The target is phosphoenolpyruvate--glycerone phosphotransferase from Actinomycetes.

Target sequence: MANVGIVLISHSRALAEGAAELARQMGVGEVSVEPAGGTEDGGLGTSIDLLEAAVRKADGGGGVVLIADLGSSVLTAKTYLEDLEEDTEVVLADAPFVEGAVAAASAAAGGADVAGVTTAAGEAYQFRKT

Starting nanobody: EVQLVESGGGLVQPGGSLRLSCAASGFPFSWAAFSWVRQAPGKGLEWIGRIMLQGYTKYNPSLQSLVTISRDNSKNTLYLQMNSLRAEDTATYYCARISFDDLGALDYWGQGTTVTVSS

Every structure here is a prediction, and each effect on binding is computed from the modelled complex rather than measured.

Q: What does the swap R50A, in CDR2, do to the starting nanobody?

A: The predicted effect is negative. Binder R50 forms a salt bridge with target E30 and a hydrogen bond to the backbone of target A109. Alanine's methyl group can do neither, and the variant has no reliable modelled pose.

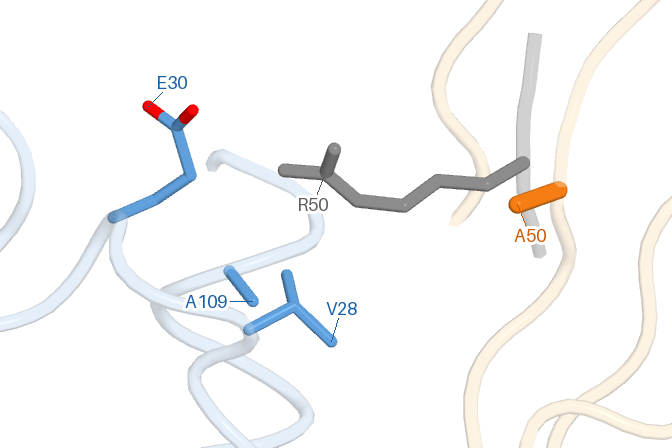
R50A is shown beside target V28, E30 and A109, with the old side chain in gray, the new one in orange and target residues in blue. Dashes in these pictures mark polar contacts in a single prediction; the discussion ignores those that don't recur across predictions.

Q: How does R50I compare with the starting design?

A: It also has a negative predicted effect, with no dependable placement on the target. Isoleucine is larger than alanine but still nonpolar, which suggests that this site needs arginine's reach, charge or hydrogen bonding.

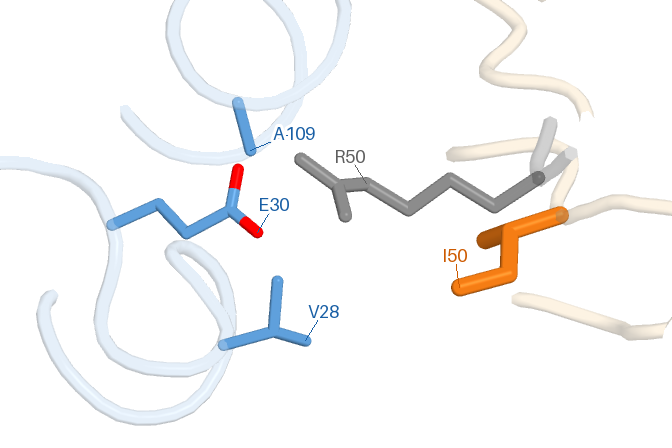
R50I is shown with target V28, E30 and A109.

Q: What happens with L53F + L103P?

A: The prediction is negative. Binder L53 in CDR2 rests against target M26 and S106, and its backbone hydrogen-bonds to S106. Binder L103 in CDR3 meets target Q25 through both packing and a backbone hydrogen bond. The variant's pose is uncertain, and the loss cannot be assigned to either swap alone.

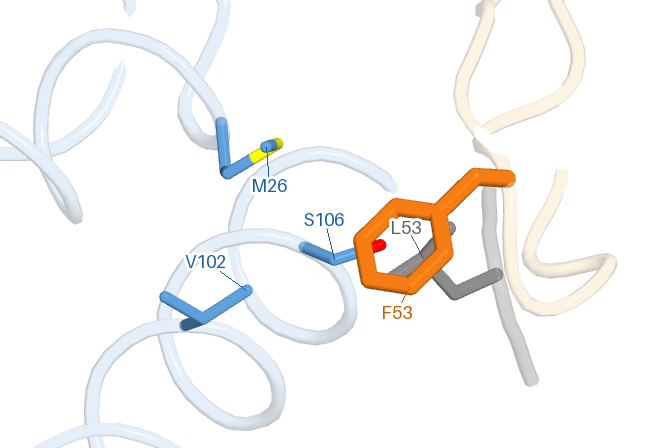
L53F is shown with target M26, V102 and S106.

Q: How does K58G, in CDR2, fare?

A: Its predicted effect is negative, so the starting design remains the current lead. Glycine removes the side chain that forms a second salt bridge with target E30, and it loosens the backbone. Either could matter, but there is no trustworthy pose to distinguish them.

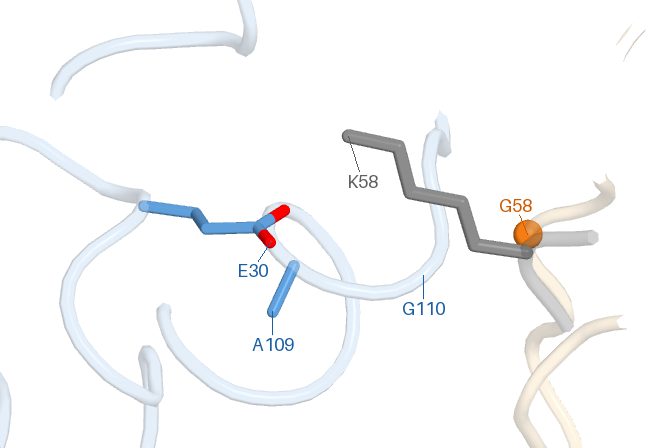
K58G is shown with target E30, A109 and G110.

Q: What comes of M52Q + L103P?

A: The predicted effect is strongly positive, and both swaps are carried forward. Binder Q52 in CDR2 keeps methionine's packing against target S106 and A109, and adds hydrogen bonds to the backbone and side chain of S106. An amide plausibly suits this polar spot on a helix rich in alanine. Binder P103 lies against target Q25 and V28 but lacks leucine's backbone hydrogen bond to Q25.

Elsewhere, binder W31 gains contact with target E99 and V102, and binder F100 with target Q25. Binder D102 loses its backbone bond to target Q25, and binder K58 its salt bridge with target E30, so neither link appears essential. The round does not separate the contributions of the two swaps.

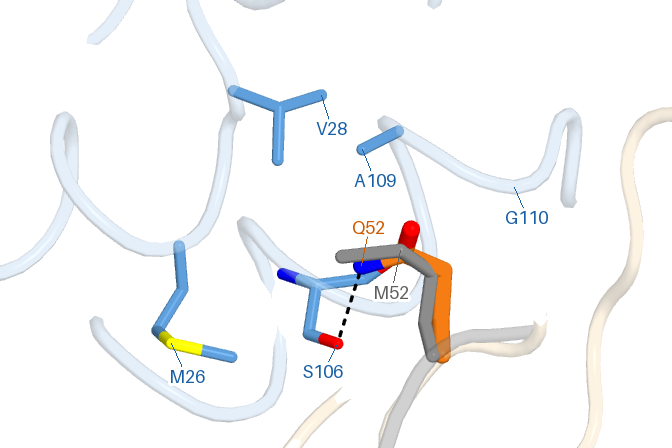
M52Q is shown with target M26, V28, S106, A109 and G110.

Q: How does W31L, in CDR1, affect the current lead?

A: The computed effect is negative. Binder W31 spans target E99, V102 and F127, whereas leucine reaches only F127. The broad indole ring seems to cover a surface too wide for the smaller side chain.

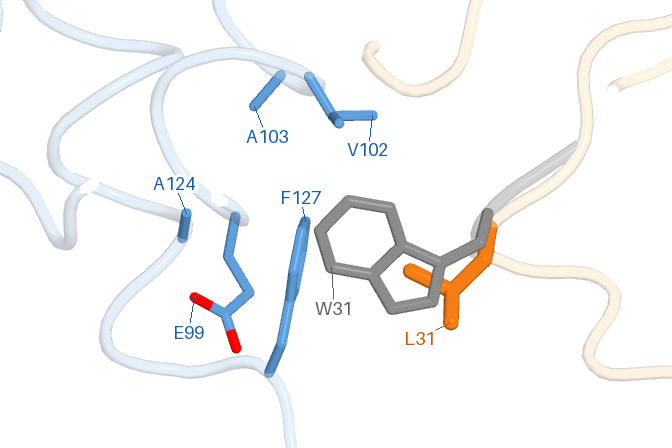
W31L is shown with target E99, V102, A103, A124 and F127.

Q: What is the result of Q52S + Q54H?

A: This pair is predicted to be strongly negative. In the current lead, binder Q52 hydrogen-bonds to target S106, and binder Q54 sits against target A120. Serine may be too short to keep those bonds, or histidine's ring may fit poorly. With two swaps and no reliable pose, the cause stays open.

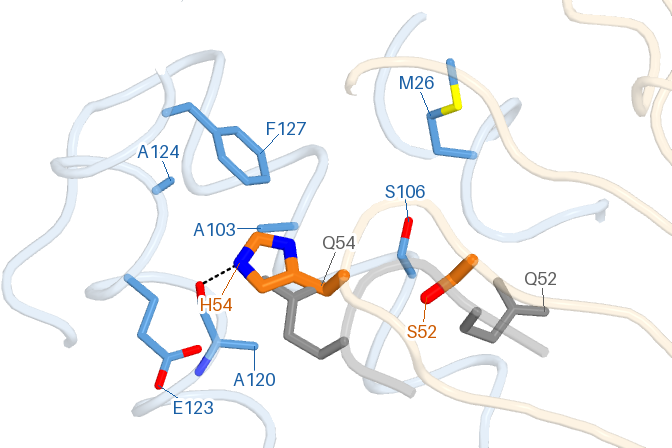
Q52S + Q54H is shown with target residues including M26, S106 and A120.

Q: What does L53I + Y56E do?

A: It has a large negative predicted effect, and the binder's position becomes uncertain. Isoleucine branches closer to the backbone than L53, which fits against target M26 and S106. Binder Y56 in CDR2 covers target A107, G110 and A112, small residues around the end of a helix. They offer glutamate no positively charged side chain, a likely mismatch, though either swap could contribute.

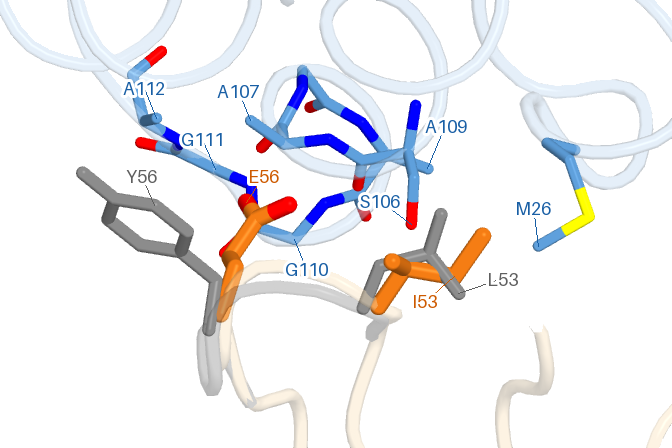
L53I + Y56E is laid onto the earlier design's pose, near target M26, S106, A107, G110 and A112.

Q: How does R50H + Y56V turn out?

A: The prediction is strongly negative, with no dependable pose. Histidine is shorter than arginine and mostly neutral, so it is unlikely to keep the salt bridge with target E30. Valine lacks the flat ring that Y56 lays over target A107, G110 and A112. Their separate costs are unknown.

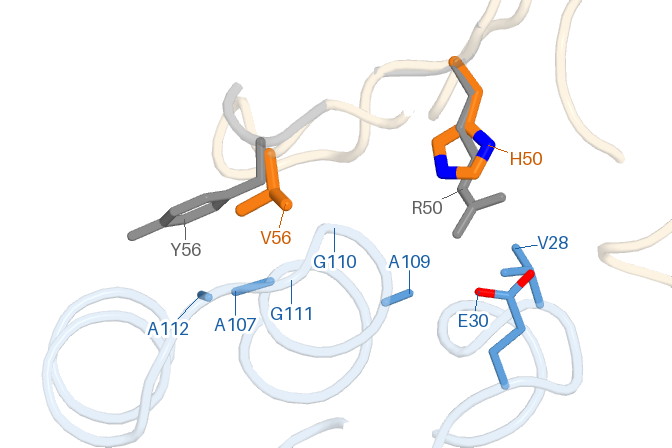
R50H + Y56V is laid onto the earlier design's pose, near target E30, A107, A109, G110 and A112.

Q: What follows from F100K, in CDR3?

A: A strongly negative effect is predicted. Binder F100 nestles against target L22, Q25 and M26, a largely hydrophobic helical patch. Lysine probably suffers by trading the ring for a charge that is costly to bury, although the variant cannot be placed reliably enough to check.

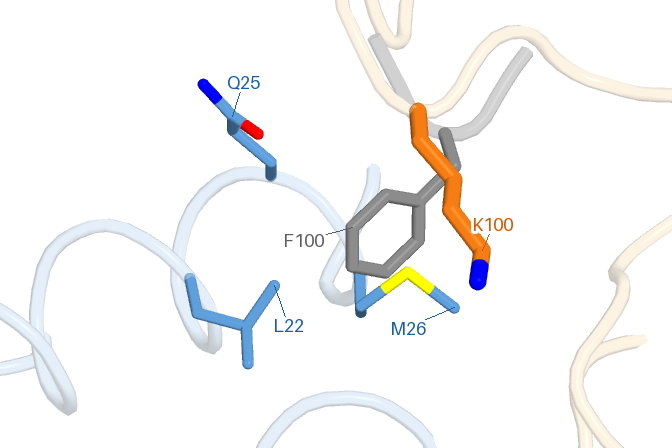
F100K is shown with target L22, Q25 and M26.

Q: What is the effect of Y56N?

A: In the prediction it is strongly negative, and no convincing pose emerges. This round isolates binder position 56. Asparagine's small polar amide seems a poor substitute for a ring lying across target A107, G110 and A112.

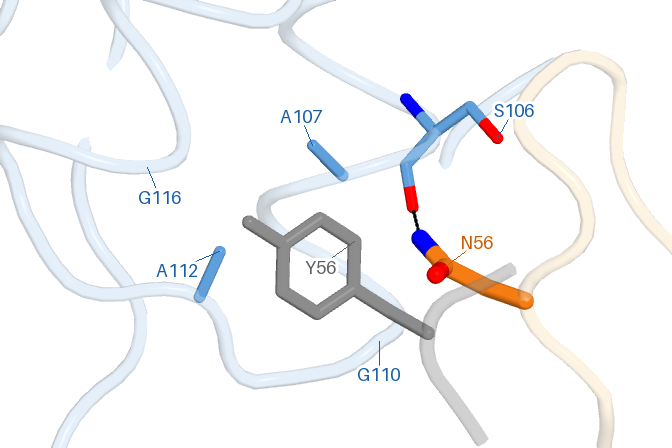
Y56N is shown with target S106, A107, G110, A112 and G116.

Q: How does Y56H fare?

A: Again the predicted effect is strongly negative and the pose uncertain. Histidine keeps an aromatic ring, so aromaticity alone appears insufficient. The surface around target G110 may need tyrosine's larger, more hydrophobic face.

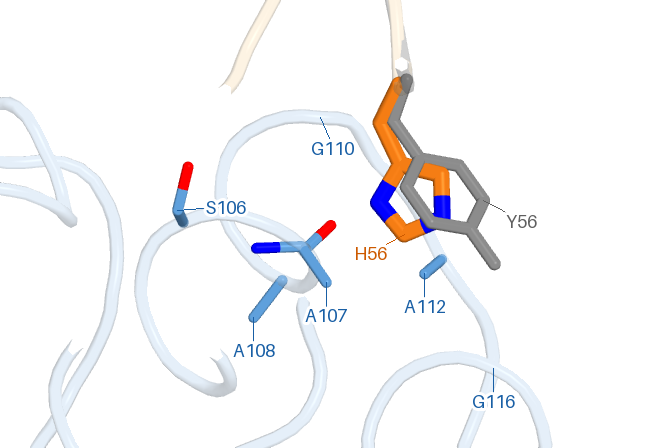
Y56H is laid onto the earlier design's pose, near target A107, G110, A112 and G116.

Q: What happens with Y56D?

A: The computed effect is large and negative, without a reliable pose. Aspartate brings a short, charged side chain to the target's alanine and glycine patch. Every replacement tried at binder position 56 is smaller than tyrosine, so lost surface coverage is a plausible common cause.

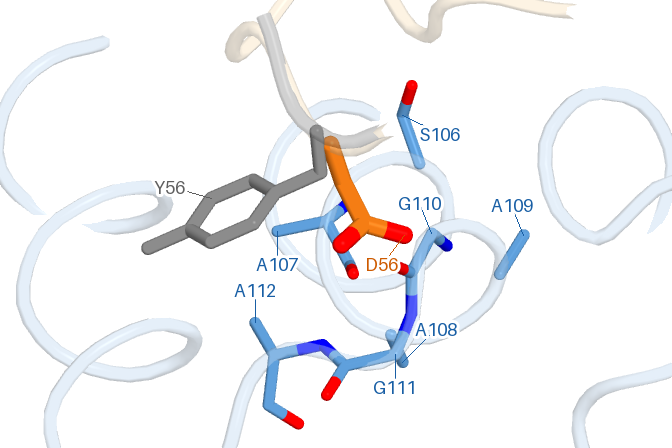
Y56D is laid onto the earlier design's pose, beside target S106 through A112.

Q: What does F100Y do?

A: Its predicted effect is positive, and Y100 joins Q52 and P103 in the current lead. The ring stays against target L22 and M26 while exchanging contact with Q25 for V102. Binder W31 gains target K129 and binder I98 gains target V28, while binder L53 leaves target M26 and binder P103 leaves target V28. No hydrogen bond to the target appears for the added hydroxyl, so the benefit may come from rearranged packing.

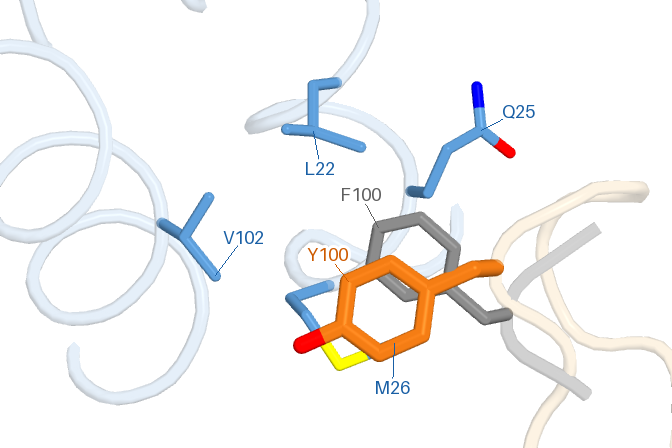
F100Y is shown with target L22, Q25, M26 and V102.

Q: What comes of K58H + Y100R?

A: The pair is strongly negative in the prediction and leaves the pose unresolved. In the current lead, binder K58 touches target G110, and binder Y100 touches target L22, M26 and V102. Arginine, like lysine earlier, would bring charge to that hydrophobic patch. That is a plausible explanation, but K58H may share the blame.

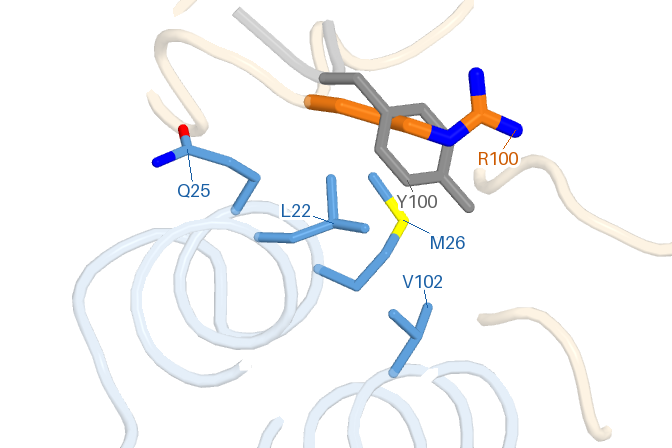
Y100R is laid onto the earlier design's pose, near target L22, Q25, M26 and V102.

Q: How does S99L, in CDR3, turn out?

A: A large negative effect is predicted. Binder S99 only grazes target Q25 and M26, and leucine makes no consistent target contact. Its neighbour Y100 loses target L22 and V102 and picks up Q25, while binder W31 loses target K129. Binder L53 and P103 regain target M26 and V28, respectively. The added bulk probably acts indirectly, shifting the loop that presents Y100.

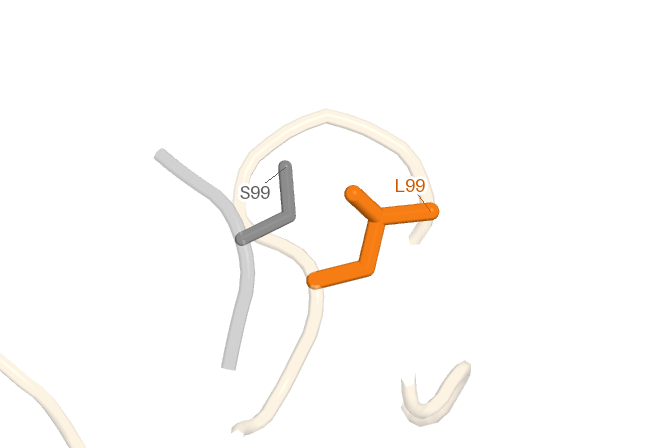
S99L is shown with no target residue close enough to be drawn.

Q: What is the result of Q52M + D101G?

A: The predicted effect is strongly negative. In the current lead, binder Q52 hydrogen-bonds to the backbones of target M26 and S106 and to the S106 side chain. Methionine packs against target M26, S106 and A109 but makes none of those bonds. Binder position 101 only brushes target Q25, before and after.

Binder K58 trades target G110 for its old salt bridge with E30, binder Q54 gains a hydrogen bond to target S106, and binder L53 regains target M26. Binder W31 and Y100 lose target K129 and V102, respectively. Together with the M52Q + L103P round, this points toward the value of glutamine's hydrogen bonds, but D101G could also unsettle CDR3.

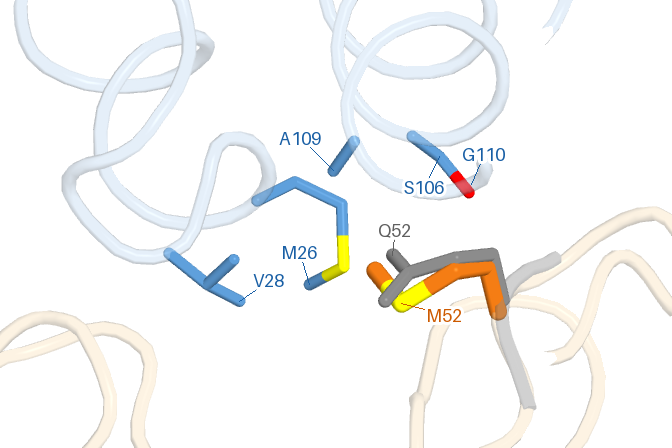
Q52M is shown with target M26, V28, S106, A109 and G110.

Q: How does P103G fare?

A: The prediction is positive, and the swap is kept. Binder P103 simply rests against target Q25, whereas G103 makes a backbone hydrogen bond to it, as the original leucine did. Glycine's flexibility and its backbone NH, which proline lacks, may allow this. Binder W31 also gains target A124, while binder Y100 loses target L22.

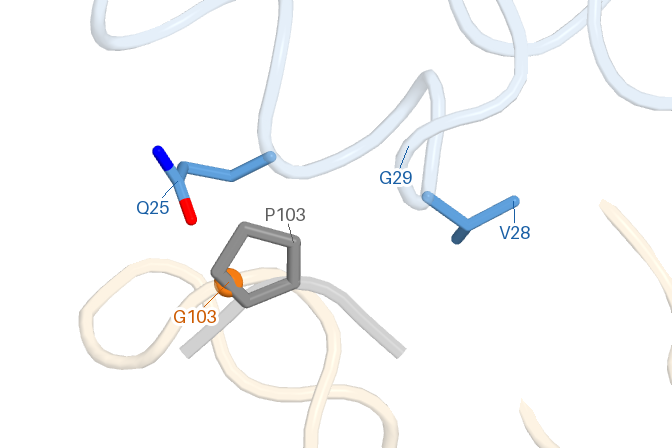
P103G is shown with target Q25, V28 and G29.

The best design overall carries M52Q + F100Y + L103G. Its interface is modelled with confidence, and its predicted binding is far better than that of the starting nanobody.

Final sequence: EVQLVESGGGLVQPGGSLRLSCAASGFPFSWAAFSWVRQAPGKGLEWIGRIQLQGYTKYNPSLQSLVTISRDNSKNTLYLQMNSLRAEDTATYYCARISYDDGGALDYWGQGTTVTVSS

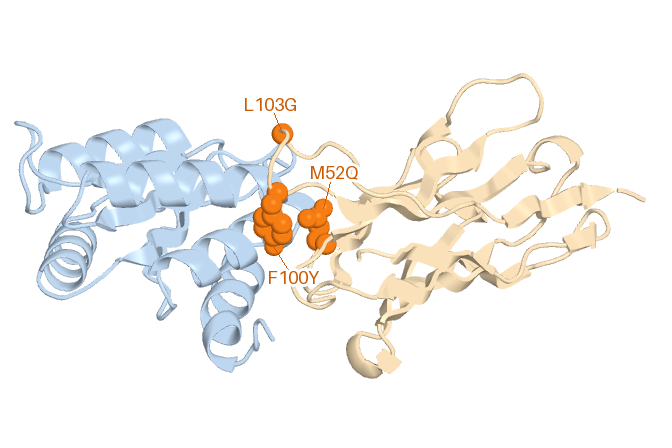
The whole final complex is shown with the target in pale blue, the binder in pale orange and the side chains that differ from the start as orange spheres.

Against this target, the predictions favor large aromatic side chains at three binder positions. W31 spreads over target E99, V102, A124, F127 and K129 and hydrogen-bonds to the backbone of R128. Y56 covers target A107, G110 and A112. Y100, preferred to phenylalanine, meets target M26 and V102.

They also favor well-placed polar groups: binder R50 for target E30 and the A109 backbone, and a backbone at binder position 103 that can bond to target Q25, with glycine preferred to proline. Binder Q52, which links target M26 and S106 through hydrogen bonds, appears favored too, although it is never changed alone. The same caution applies to keeping binder L53 and Q54.

On the binder, the predictions argue against smaller residues at 31 or 56, nonpolar ones at 50, glycine at 58 and positive charge at 100. They also disfavor bulky leucine at 99, where a residue that hardly meets the target can still change how its neighbours fit.